# Fitting a nanobody to an Inovirus Gp2 family protein

A surface that mixes aromatic rings with arginines and lysines poses a double problem: a binder has to cover the hydrophobic faces without burying the neighbouring charges unpaired. The site here was such a surface, largely helical, on an Inovirus Gp2 family protein from Gammaproteobacteria.

Target sequence: MISQVNAMLTYHSKVILIRFDLRLYAYTVDNSVITKFNRILFKWLKRKYGLKRIGFMWCRELEKAKQQHYHYALMLDGHKVRHPHDILIKVKQIWNEQLQGSEFTPKRCYYNLKRDDYNSIARAIWRISYLAKTRGKGYKPSQTKNYGTSRIKPKSG

Starting nanobody: QVQLQESGGGLVQAGGSLRLSCAASGSISSDDPGGWYRQAPGKEREFVAAILPGGSTLYADSVKGRFTISRDNAKNTVYLQMNSLKPEDTAVYYCAVGVPFEDEQDYWGQGTQVTVSS

Backbone model:
């Protein structure tokens, strides 16, 4: 996951990272719901902001009532996106209307990263480090992935 | 609820060393990120060091090679070893711990003063 933050920063001197949670009232055996969400969201993002690339990462967690949650981090060109407000409204519309779930926005829901400001990068990495913690939890069906990421390759490597 | 207690601050001459400790109580895990921030008078709070899930560490450029962050999971304690201290390191140092998923909230200590005299 740190690699996707670094990869985005090789293309953009500023990156906005947006954190939100996508909750379902039930359990599903695969991750097709998040794939469909991504397809709809990314199409809208590209049209609204003219984005060339979209970074993302998510992890899947199952709560006690067997309701699944996705903890999601979205990474976008910070020159084209300065504030998450319209994006979070759209995320909520897609998730609630498309999949009858509930979106949750944490108190600290976005971070502005600058390539030459290590403190800004470290704050974002600190916040998203939680997504790495789910690899050992074991609350999923066999063969279902607990995480997903973009596969953006760094500009120079 | 998480409560953090910093210790180890004080007055030290330039070139000296201090070790800060941050003892955590409550619902906290070795999987939670922990770290240190500092705030000098009239300046914004700035990142110093973090230890992430899995043991990876991050440092601000201004402290790399001089400061070392570590964690004792049995004691729920995060340490910051500060060597080769400079007057520019003078600040209130805050321990911070992120508690994942349940409230997405950083927990902060009360702060400990570090003063480096020339």
């Amino acid at each position: 996951m740190i690699s996707q933050v670094n990869a985005m920063l090789t293309y953009h001197s500023k990156v906005i990272l947006i954190r939100f949670d996508l909750r379902l009232y039930a359990y599903t055996v695969d991750n097709s719901v998040i794939t469909k969400f991504n397809r709809i969201l990314f199409k809208w993002l590209k049209r609204k902001y003219g984005l060339k690339r979209i970074g993302f990462m998510w992890c899947r967690e199952l709560e006690k009532a067997k309701q699944q949650h996705y903890h999601y981090a979205l990474m976008l060109d910070g020159h084209k996106v300065r504030h998450p407000h319209d994006i979070l409204i759209k995320v909520k519309q897609i998730w609630n209307e498309q999949l009858q779930g509930s979106e949750f926005t944490p108190k600290r829901c976005y971070y502005n990263l600058k390539r030459d400001d290590y403190n800004s990068i470290a704050r974002a990495i600190w916040r998203i480090s939680y997504l790495a913690k789910t690899r050992g939890k074991g609350y999923k069906p066999s063969q279902t992935k607990n995480y997903g990421t973009s596969r953006i390759k760094p500009k120079s490597g | 609820q998480v409560q953090l207690q910093e210790s180890g601050g004080g007055l030290v001459q330039a070139g000296g060393s201090l070790r800060l400790s941050c003892a955590a109580s409550g619902s906290i895990s070795s999987d939670d990120p922990g770290g240190w921030y500092r705030q000098a008078p009239g300046k914004e709070r700035e990142f110093v060091a973090a230890i992430l899930p899995g043991g990876s560490t991050l440092y601000a450029d201004s402290v790399k090679g001089r400061f070392t962050i570590s964690r004792d999971n049995a004691k729920n304690t995060v340490y910051l070893q500060m060597n080769s201290l400079k007057p520019e390191d003078t600040a209130v140092y805050y321990c911070a711990v992120g508690v994942p998923f349940e409230d997405e909230q950083d927990y902060w200590g009360q702060g400990t003063q570090v003063t480096v005299s020339s």

All structures and binding effects described here were computed, and none was measured. Numbering runs sequentially along each chain and follows no antibody scheme. Each round made substitutions in the parent, the best nanobody so far, and was judged against it.

## Round 1: Asp32Leu, Ala96Leu and Gly98Val

With Asp32Leu in CDR1 and Ala96Leu and Gly98Val in CDR3, the nanobody was predicted to bind worse. Asp32 had formed a salt bridge with target Lys133, while Ala96 lay against target Trp126 and Gly98 grazed it. Larger side chains may have crowded that indole, but the variant could not be placed reliably.

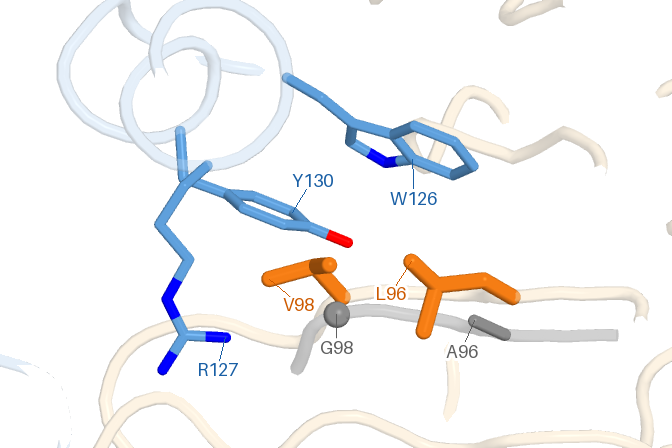
Gly98Val and Ala96Leu near target Trp126, Arg127 and Tyr130, with old side chains gray, new ones orange and target residues blue. Here and below, any dashes link polar atoms that lie close in one sampled model; a bond that most other predictions lack is treated as absent in the text.

## Round 2: Pro33Phe and Phe101Leu

Pro33Phe in CDR1 with Phe101Leu in CDR3 ranked worse. Pro33 had rested on target Trp126, and Phe101 on target His71, Tyr130 and Thr134. The new binding geometry was uncertain, though a phenyl ring may simply have needed more room than proline left.

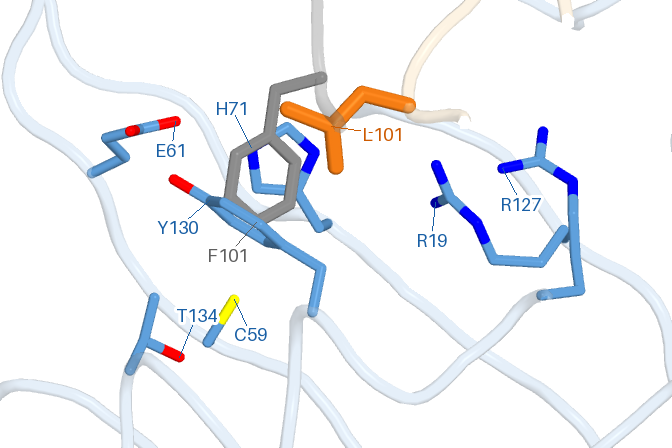
Phe101Leu among target residues including His71, Tyr130 and Thr134.

## Round 3: Gly35Asp and Ala96Ser

Combining Gly35Asp in CDR1 with Ala96Ser gave a far poorer predicted binder. Both original residues bordered target Trp126, Gly35 only lightly. No dependable pose emerged, but burying a carboxylate and a hydroxyl beside an indole would probably carry a desolvation cost.

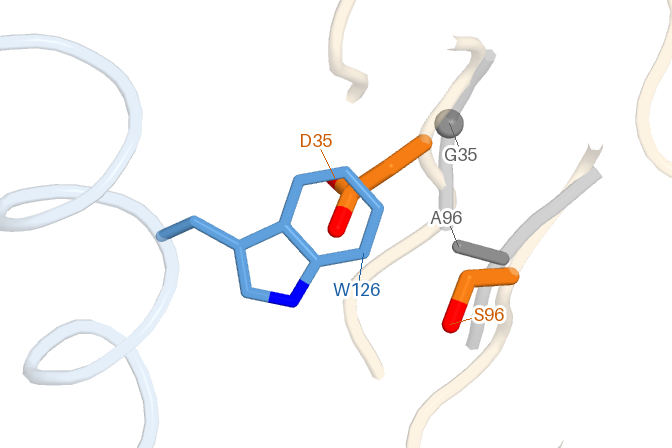
Gly35Asp and Ala96Ser beside target Trp126, overlaid on the parent's pose.

## Round 4: Gly35Ala and Asp106Lys

Gly35Ala with Asp106Lys in CDR3 was less likely to bind, by the model. Asp106 had paired with target Arg108 and Arg127, so lysine plausibly turned attraction into repulsion. The variant's placement was unclear, as was the effect of the methyl added at position 35.

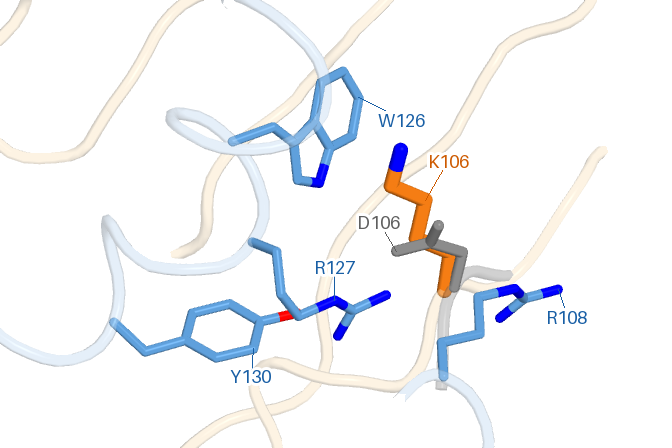
Asp106Lys near target Arg108 and Arg127, overlaid on the parent's pose.

## Round 5: Leu58Thr and Tyr59Arg

The CDR2 substitutions Leu58Thr and Tyr59Arg ranked far worse, leaving the starting design as parent. Leu58 had covered target Ile125, and Tyr59 had brushed target Tyr118. More polar side chains may have suited this hydrophobic edge poorly, although there was no trustworthy pose to check.

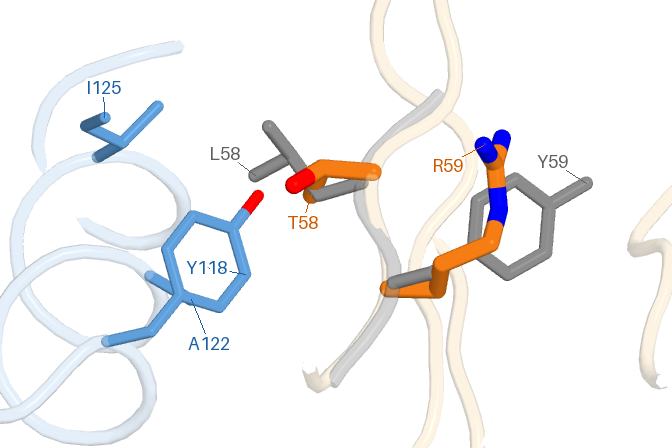
Leu58Thr and Tyr59Arg near target Tyr118, Ala122 and Ile125, overlaid on the parent's pose.

## Round 6: Asp32Thr and Thr57Leu

Asp32Thr with Thr57Leu in CDR2 was predicted to bind better and became the parent. Thr32 gave up the salt bridge to target Lys133, and position 57 had no consistent target contact before or after. Binder Leu52 gained a contact with target Ile2, but the contacts offered no clear explanation. The salt bridge at least appeared dispensable.

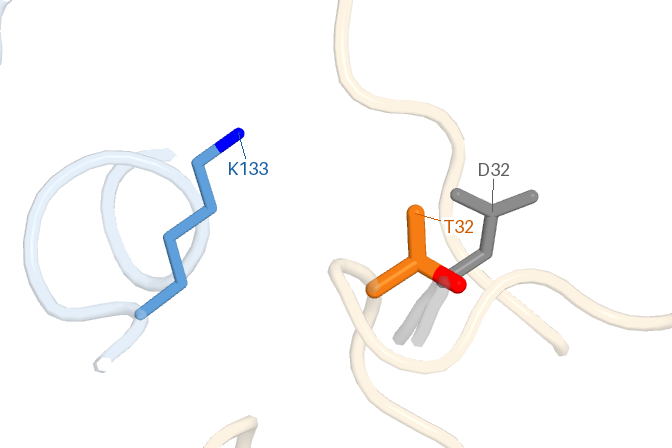
Asp32Thr beside target Lys133.

## Round 7: Gly35Tyr and Asp103Phe

Gly35Tyr together with Asp103Phe in CDR3 ranked far worse. Asp103 had lain against target Pro106 and Lys107, hydrogen bonding to the latter's backbone, which a phenyl side chain cannot do. Tyrosine at position 35 may also have crowded target Trp126. Neither idea could be tested against a reliable pose.

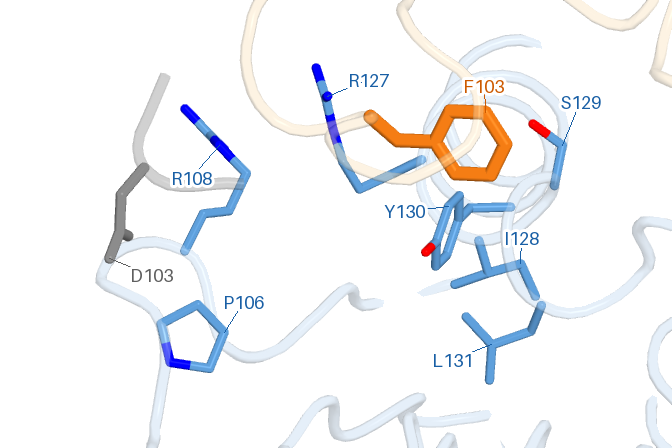
Asp103Phe near target Pro106, Arg108 and Arg127, overlaid on the parent's pose.

## Round 8: Gly34Ser and Ser56Thr

Gly34Ser in CDR1 and Ser56Thr in CDR2 made a better predicted binder, and both were carried forward. As before, position 34 only grazed target Trp126 and position 56 target Ile2, while binder Leu58 lost its contact with target Ala122. These contacts did not explain the gain; reduced loop flexibility is one possibility.

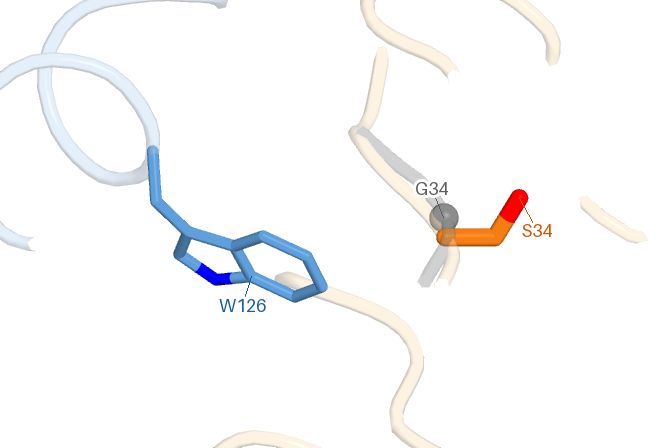
Gly34Ser beside target Trp126.

## Round 9: Gly98Tyr and Phe101Leu

The variant carrying Gly98Tyr and Phe101Leu was predicted to bind far worse. Where glycine had just brushed target Trp126, Tyr98 met target Trp126, Arg127 and Tyr130. However, Phe101 in this parent had nestled among target Arg19, Arg127, Ile128 and Leu131, and Leu101 found no steady partner. Binder Leu52 reached target Ser129 and binder Glu104 gained a salt bridge to target Arg19, but the added contacts may not have made up for the vacated patch.

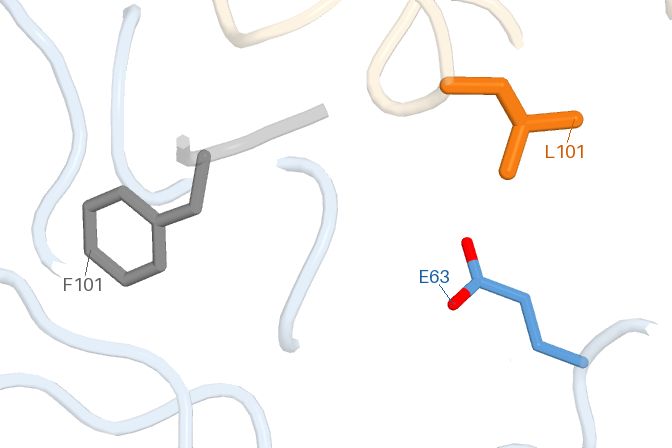
Phe101Leu with target Glu63, the parent overlaid on the new pose.

## Round 10: Thr32Asp, Pro100Phe and Phe101Leu

Thr32Asp, Pro100Phe and Phe101Leu together ranked better and gave the new parent. Pro100 had contacted only target Tyr130, whereas Phe100 reached target Arg19, His71, Tyr130 and Leu131. Leu101 settled against target Tyr130, which the restored Asp32 touched lightly. Binder Leu52 gained contact with target Ser129, and binder Glu104 with target Pro106 and, through a salt bridge, Arg19.

In effect the ring moved one position along CDR3 and took over part of Phe101's patch. That may explain why leucine was tolerated here, though no substitution was isolated.

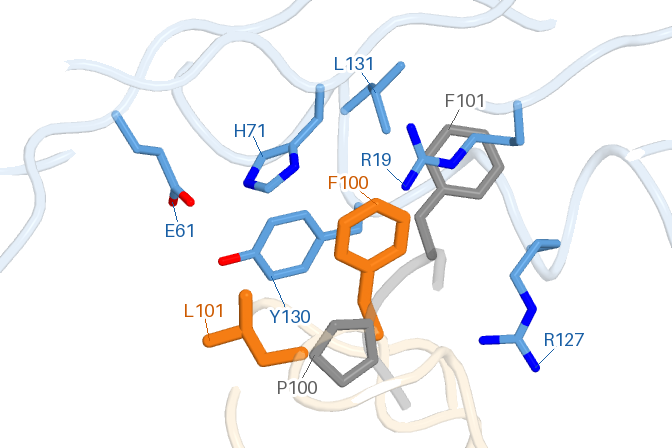
Pro100Phe and Phe101Leu near target Arg19, His71, Tyr130 and Leu131, the parent overlaid on the new pose.

## Round 11: Pro33Trp, Ser34Val and Val99Gln

Pro33Trp, Ser34Val and the CDR3 substitution Val99Gln left the nanobody far less likely to bind, by the model. Pro33 had sat on target Trp126 with Ser34 at its margin, and Val99 had skimmed target Arg127. The pose was unresolved, but as in round 2, a large ring at position 33 may not have fitted.

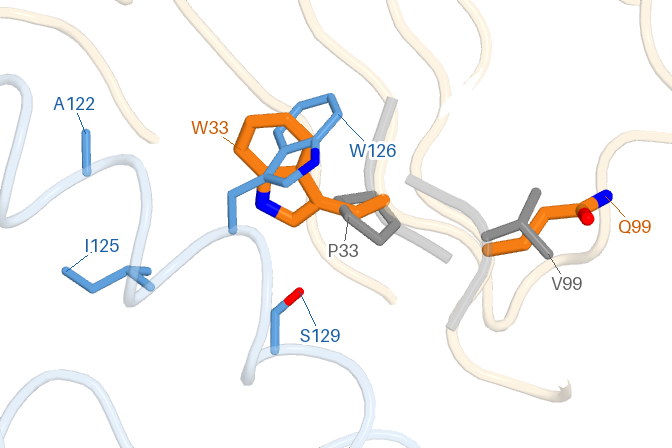
Pro33Trp and Val99Gln with target Ala122, Ile125, Trp126 and Ser129, overlaid on the parent's pose.

## Round 12: Phe100Ser and Asp103Arg

Phe100Ser with Asp103Arg ranked far worse. Of the ring's broad contacts, Ser100 kept only a light touch on target Tyr130. Arg103 lost the aspartate's contact with target Lys107, and binder Leu101 picked up target Leu131. Lost burial and added positive charge near a basic loop could both have contributed.

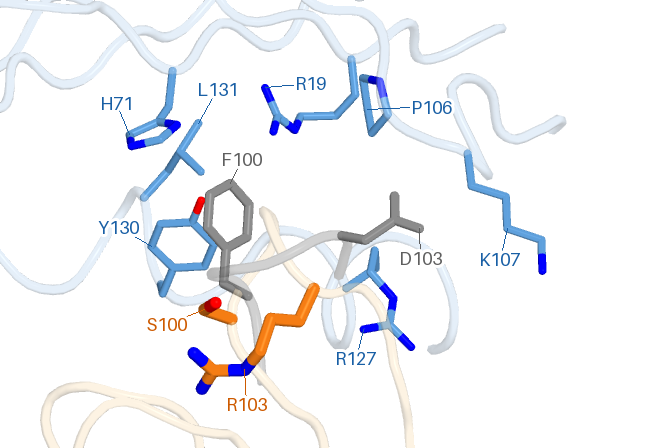
Phe100Ser and Asp103Arg among target residues including Arg19, His71, Lys107 and Tyr130.

## Round 13: Pro53Lys and Asp103Trp

Pro53Lys in CDR2 with Asp103Trp produced a poorer predicted binder. Pro53 had leaned on target Ser129 and Lys133; Lys53 lay along target Ser129 and Tyr130 and hydrogen bonded to the backbone of Tyr130 and Ala132. Trp103 traded target Lys107 for target Phe104. Binder Leu58 gained target Tyr118, while binder Asp31 lost target Lys133. Releasing both target lysines may have outweighed the new interactions.

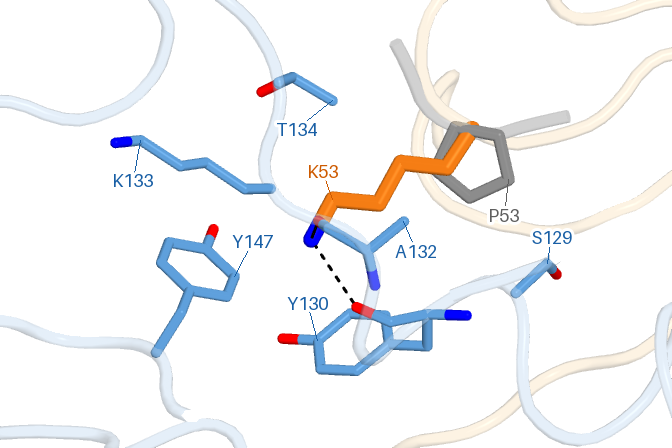
Pro53Lys near target Ser129, Tyr130, Ala132 and Lys133.

## Round 14: Leu52Gln and Asp103Asn

With Leu52Gln in CDR2 and Asp103Asn, binding was predicted to be far worse. Leu52 had abutted target Ser129, and Asp103 target Lys107. The model could not settle on a pose, but the two amides removed a hydrophobic surface and a negative charge, either of which may have mattered.

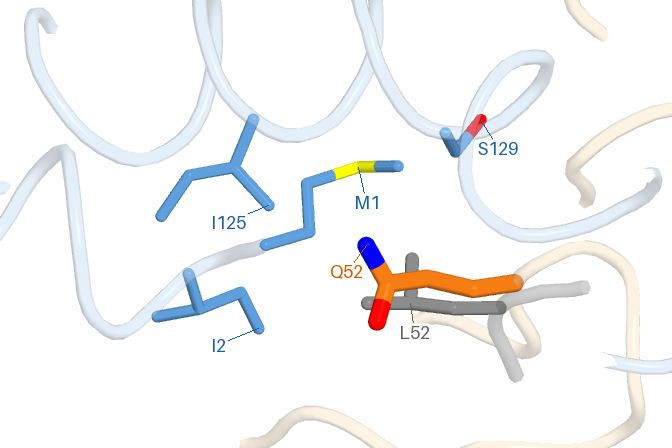
Leu52Gln near target Met1, Ile2, Ile125 and Ser129.

## Round 15: Gly35Leu and Glu104Trp

Gly35Leu with Glu104Trp in CDR3 ranked far worse. Glu104 had made a salt bridge to target Arg19, contacts with target Pro106 and Arg127, and a backbone hydrogen bond to Arg127. Tryptophan cannot supply that charge, and leucine probably crowded target Trp126, though the variant's geometry remained doubtful.

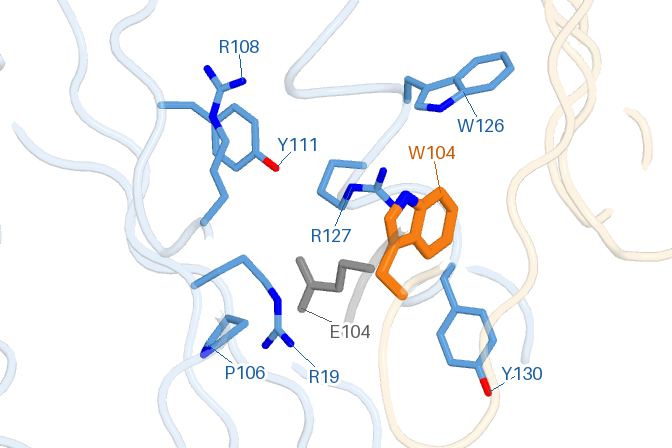
Glu104Trp near target Arg19, Pro106 and Arg127, overlaid on the parent's pose.

## Round 16: Gly98Tyr and Phe100Pro

Gly98Tyr and Phe100Pro yielded a far poorer predicted binder. Tyr98 again replaced glancing contacts with fuller ones on target Trp126, Arg127 and Tyr130, but Pro100 retained only target Tyr130. Binder Asp31, Tyr37 and Glu104 lost target Tyr130, Trp126 and Pro106, respectively. Like the round 9 variant, this one had Tyr98 and no ring at 100 or 101, so the two possible causes stayed entangled.

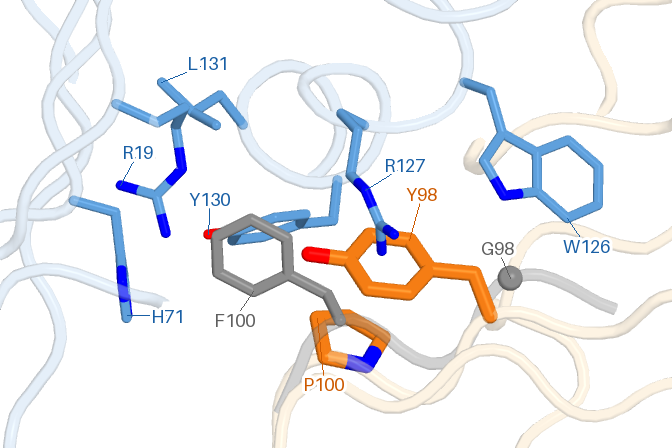
Phe100Pro and Gly98Tyr among target residues including Arg19, His71, Trp126 and Tyr130.

## Round 17: Pro33Ser and Val99Ile

Pro33Ser with Val99Ile ranked worse. Ser33 kept proline's contact with target Trp126 and added a hydrogen bond to its backbone. Ile99 made a backbone hydrogen bond to target Arg127, which valine had only skimmed, but binder Glu104 lost its own. Binder Asp31 gained a salt bridge to target Lys133 and binder Pro53 reached target Tyr130, while binder Leu58 left target Ile125. These exchanges pointed to no single cause.

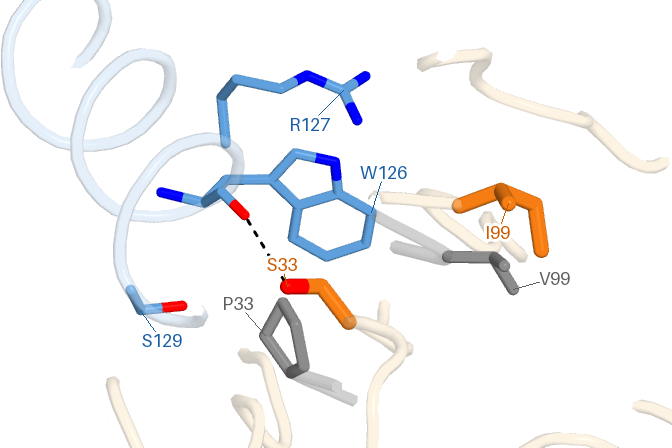
Pro33Ser and Val99Ile near target Trp126, Arg127 and Ser129.

## The final design and what the target wants

The best design came from round 10. It carried Gly34Ser, Ser56Thr, Thr57Leu, Pro100Phe and Phe101Leu, with position 32 back at aspartate. It ranked far better than the start, and its interface was predicted with confidence.

Final sequence: QVQLQESGGGLVQAGGSLRLSCAASGSISSDDPSGWYRQAPGKEREFVAAILPGGTLLYADSVKGRFTISRDNAKNTVYLQMNSLKPEDTAVYYCAVGVFLEDEQDYWGQGTQVTVSS

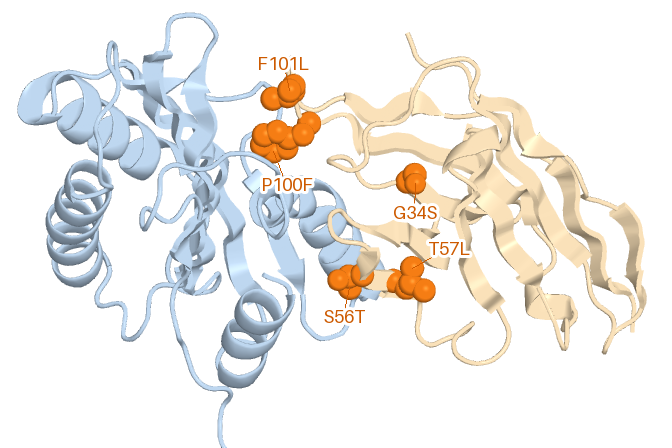
The final complex, with the target pale blue, the binder pale orange and side chains that differ from the start as orange spheres.

Because substitutions always came in groups, preferences at single positions are inferences. The predictions favored enclosing target Trp126 with binder Pro33, Tyr37, Ala50 and Ala96, with glycine kept at 35 and 98. Along the same helix they favored nonpolar side chains: binder Phe47 on target Tyr118 and Ala122, binder Leu58 on target Ile125, and binder Leu52 and Pro53 on target Ser129.

In CDR3 they favored a phenyl ring, at position 100 in the best design, reaching target Arg19, His71, Tyr130 and Leu131. Acidic residues suited the basic rim, with binder Asp31, Glu104 and Asp106 pairing with target Lys137, Arg19 and Arg127, respectively, and binder Asp103 beside target Lys107. The predictions argued against adding bulk or charge around target Trp126, leaving both binder positions 100 and 101 without a ring, and replacing the CDR3 carboxylates that faced the rim.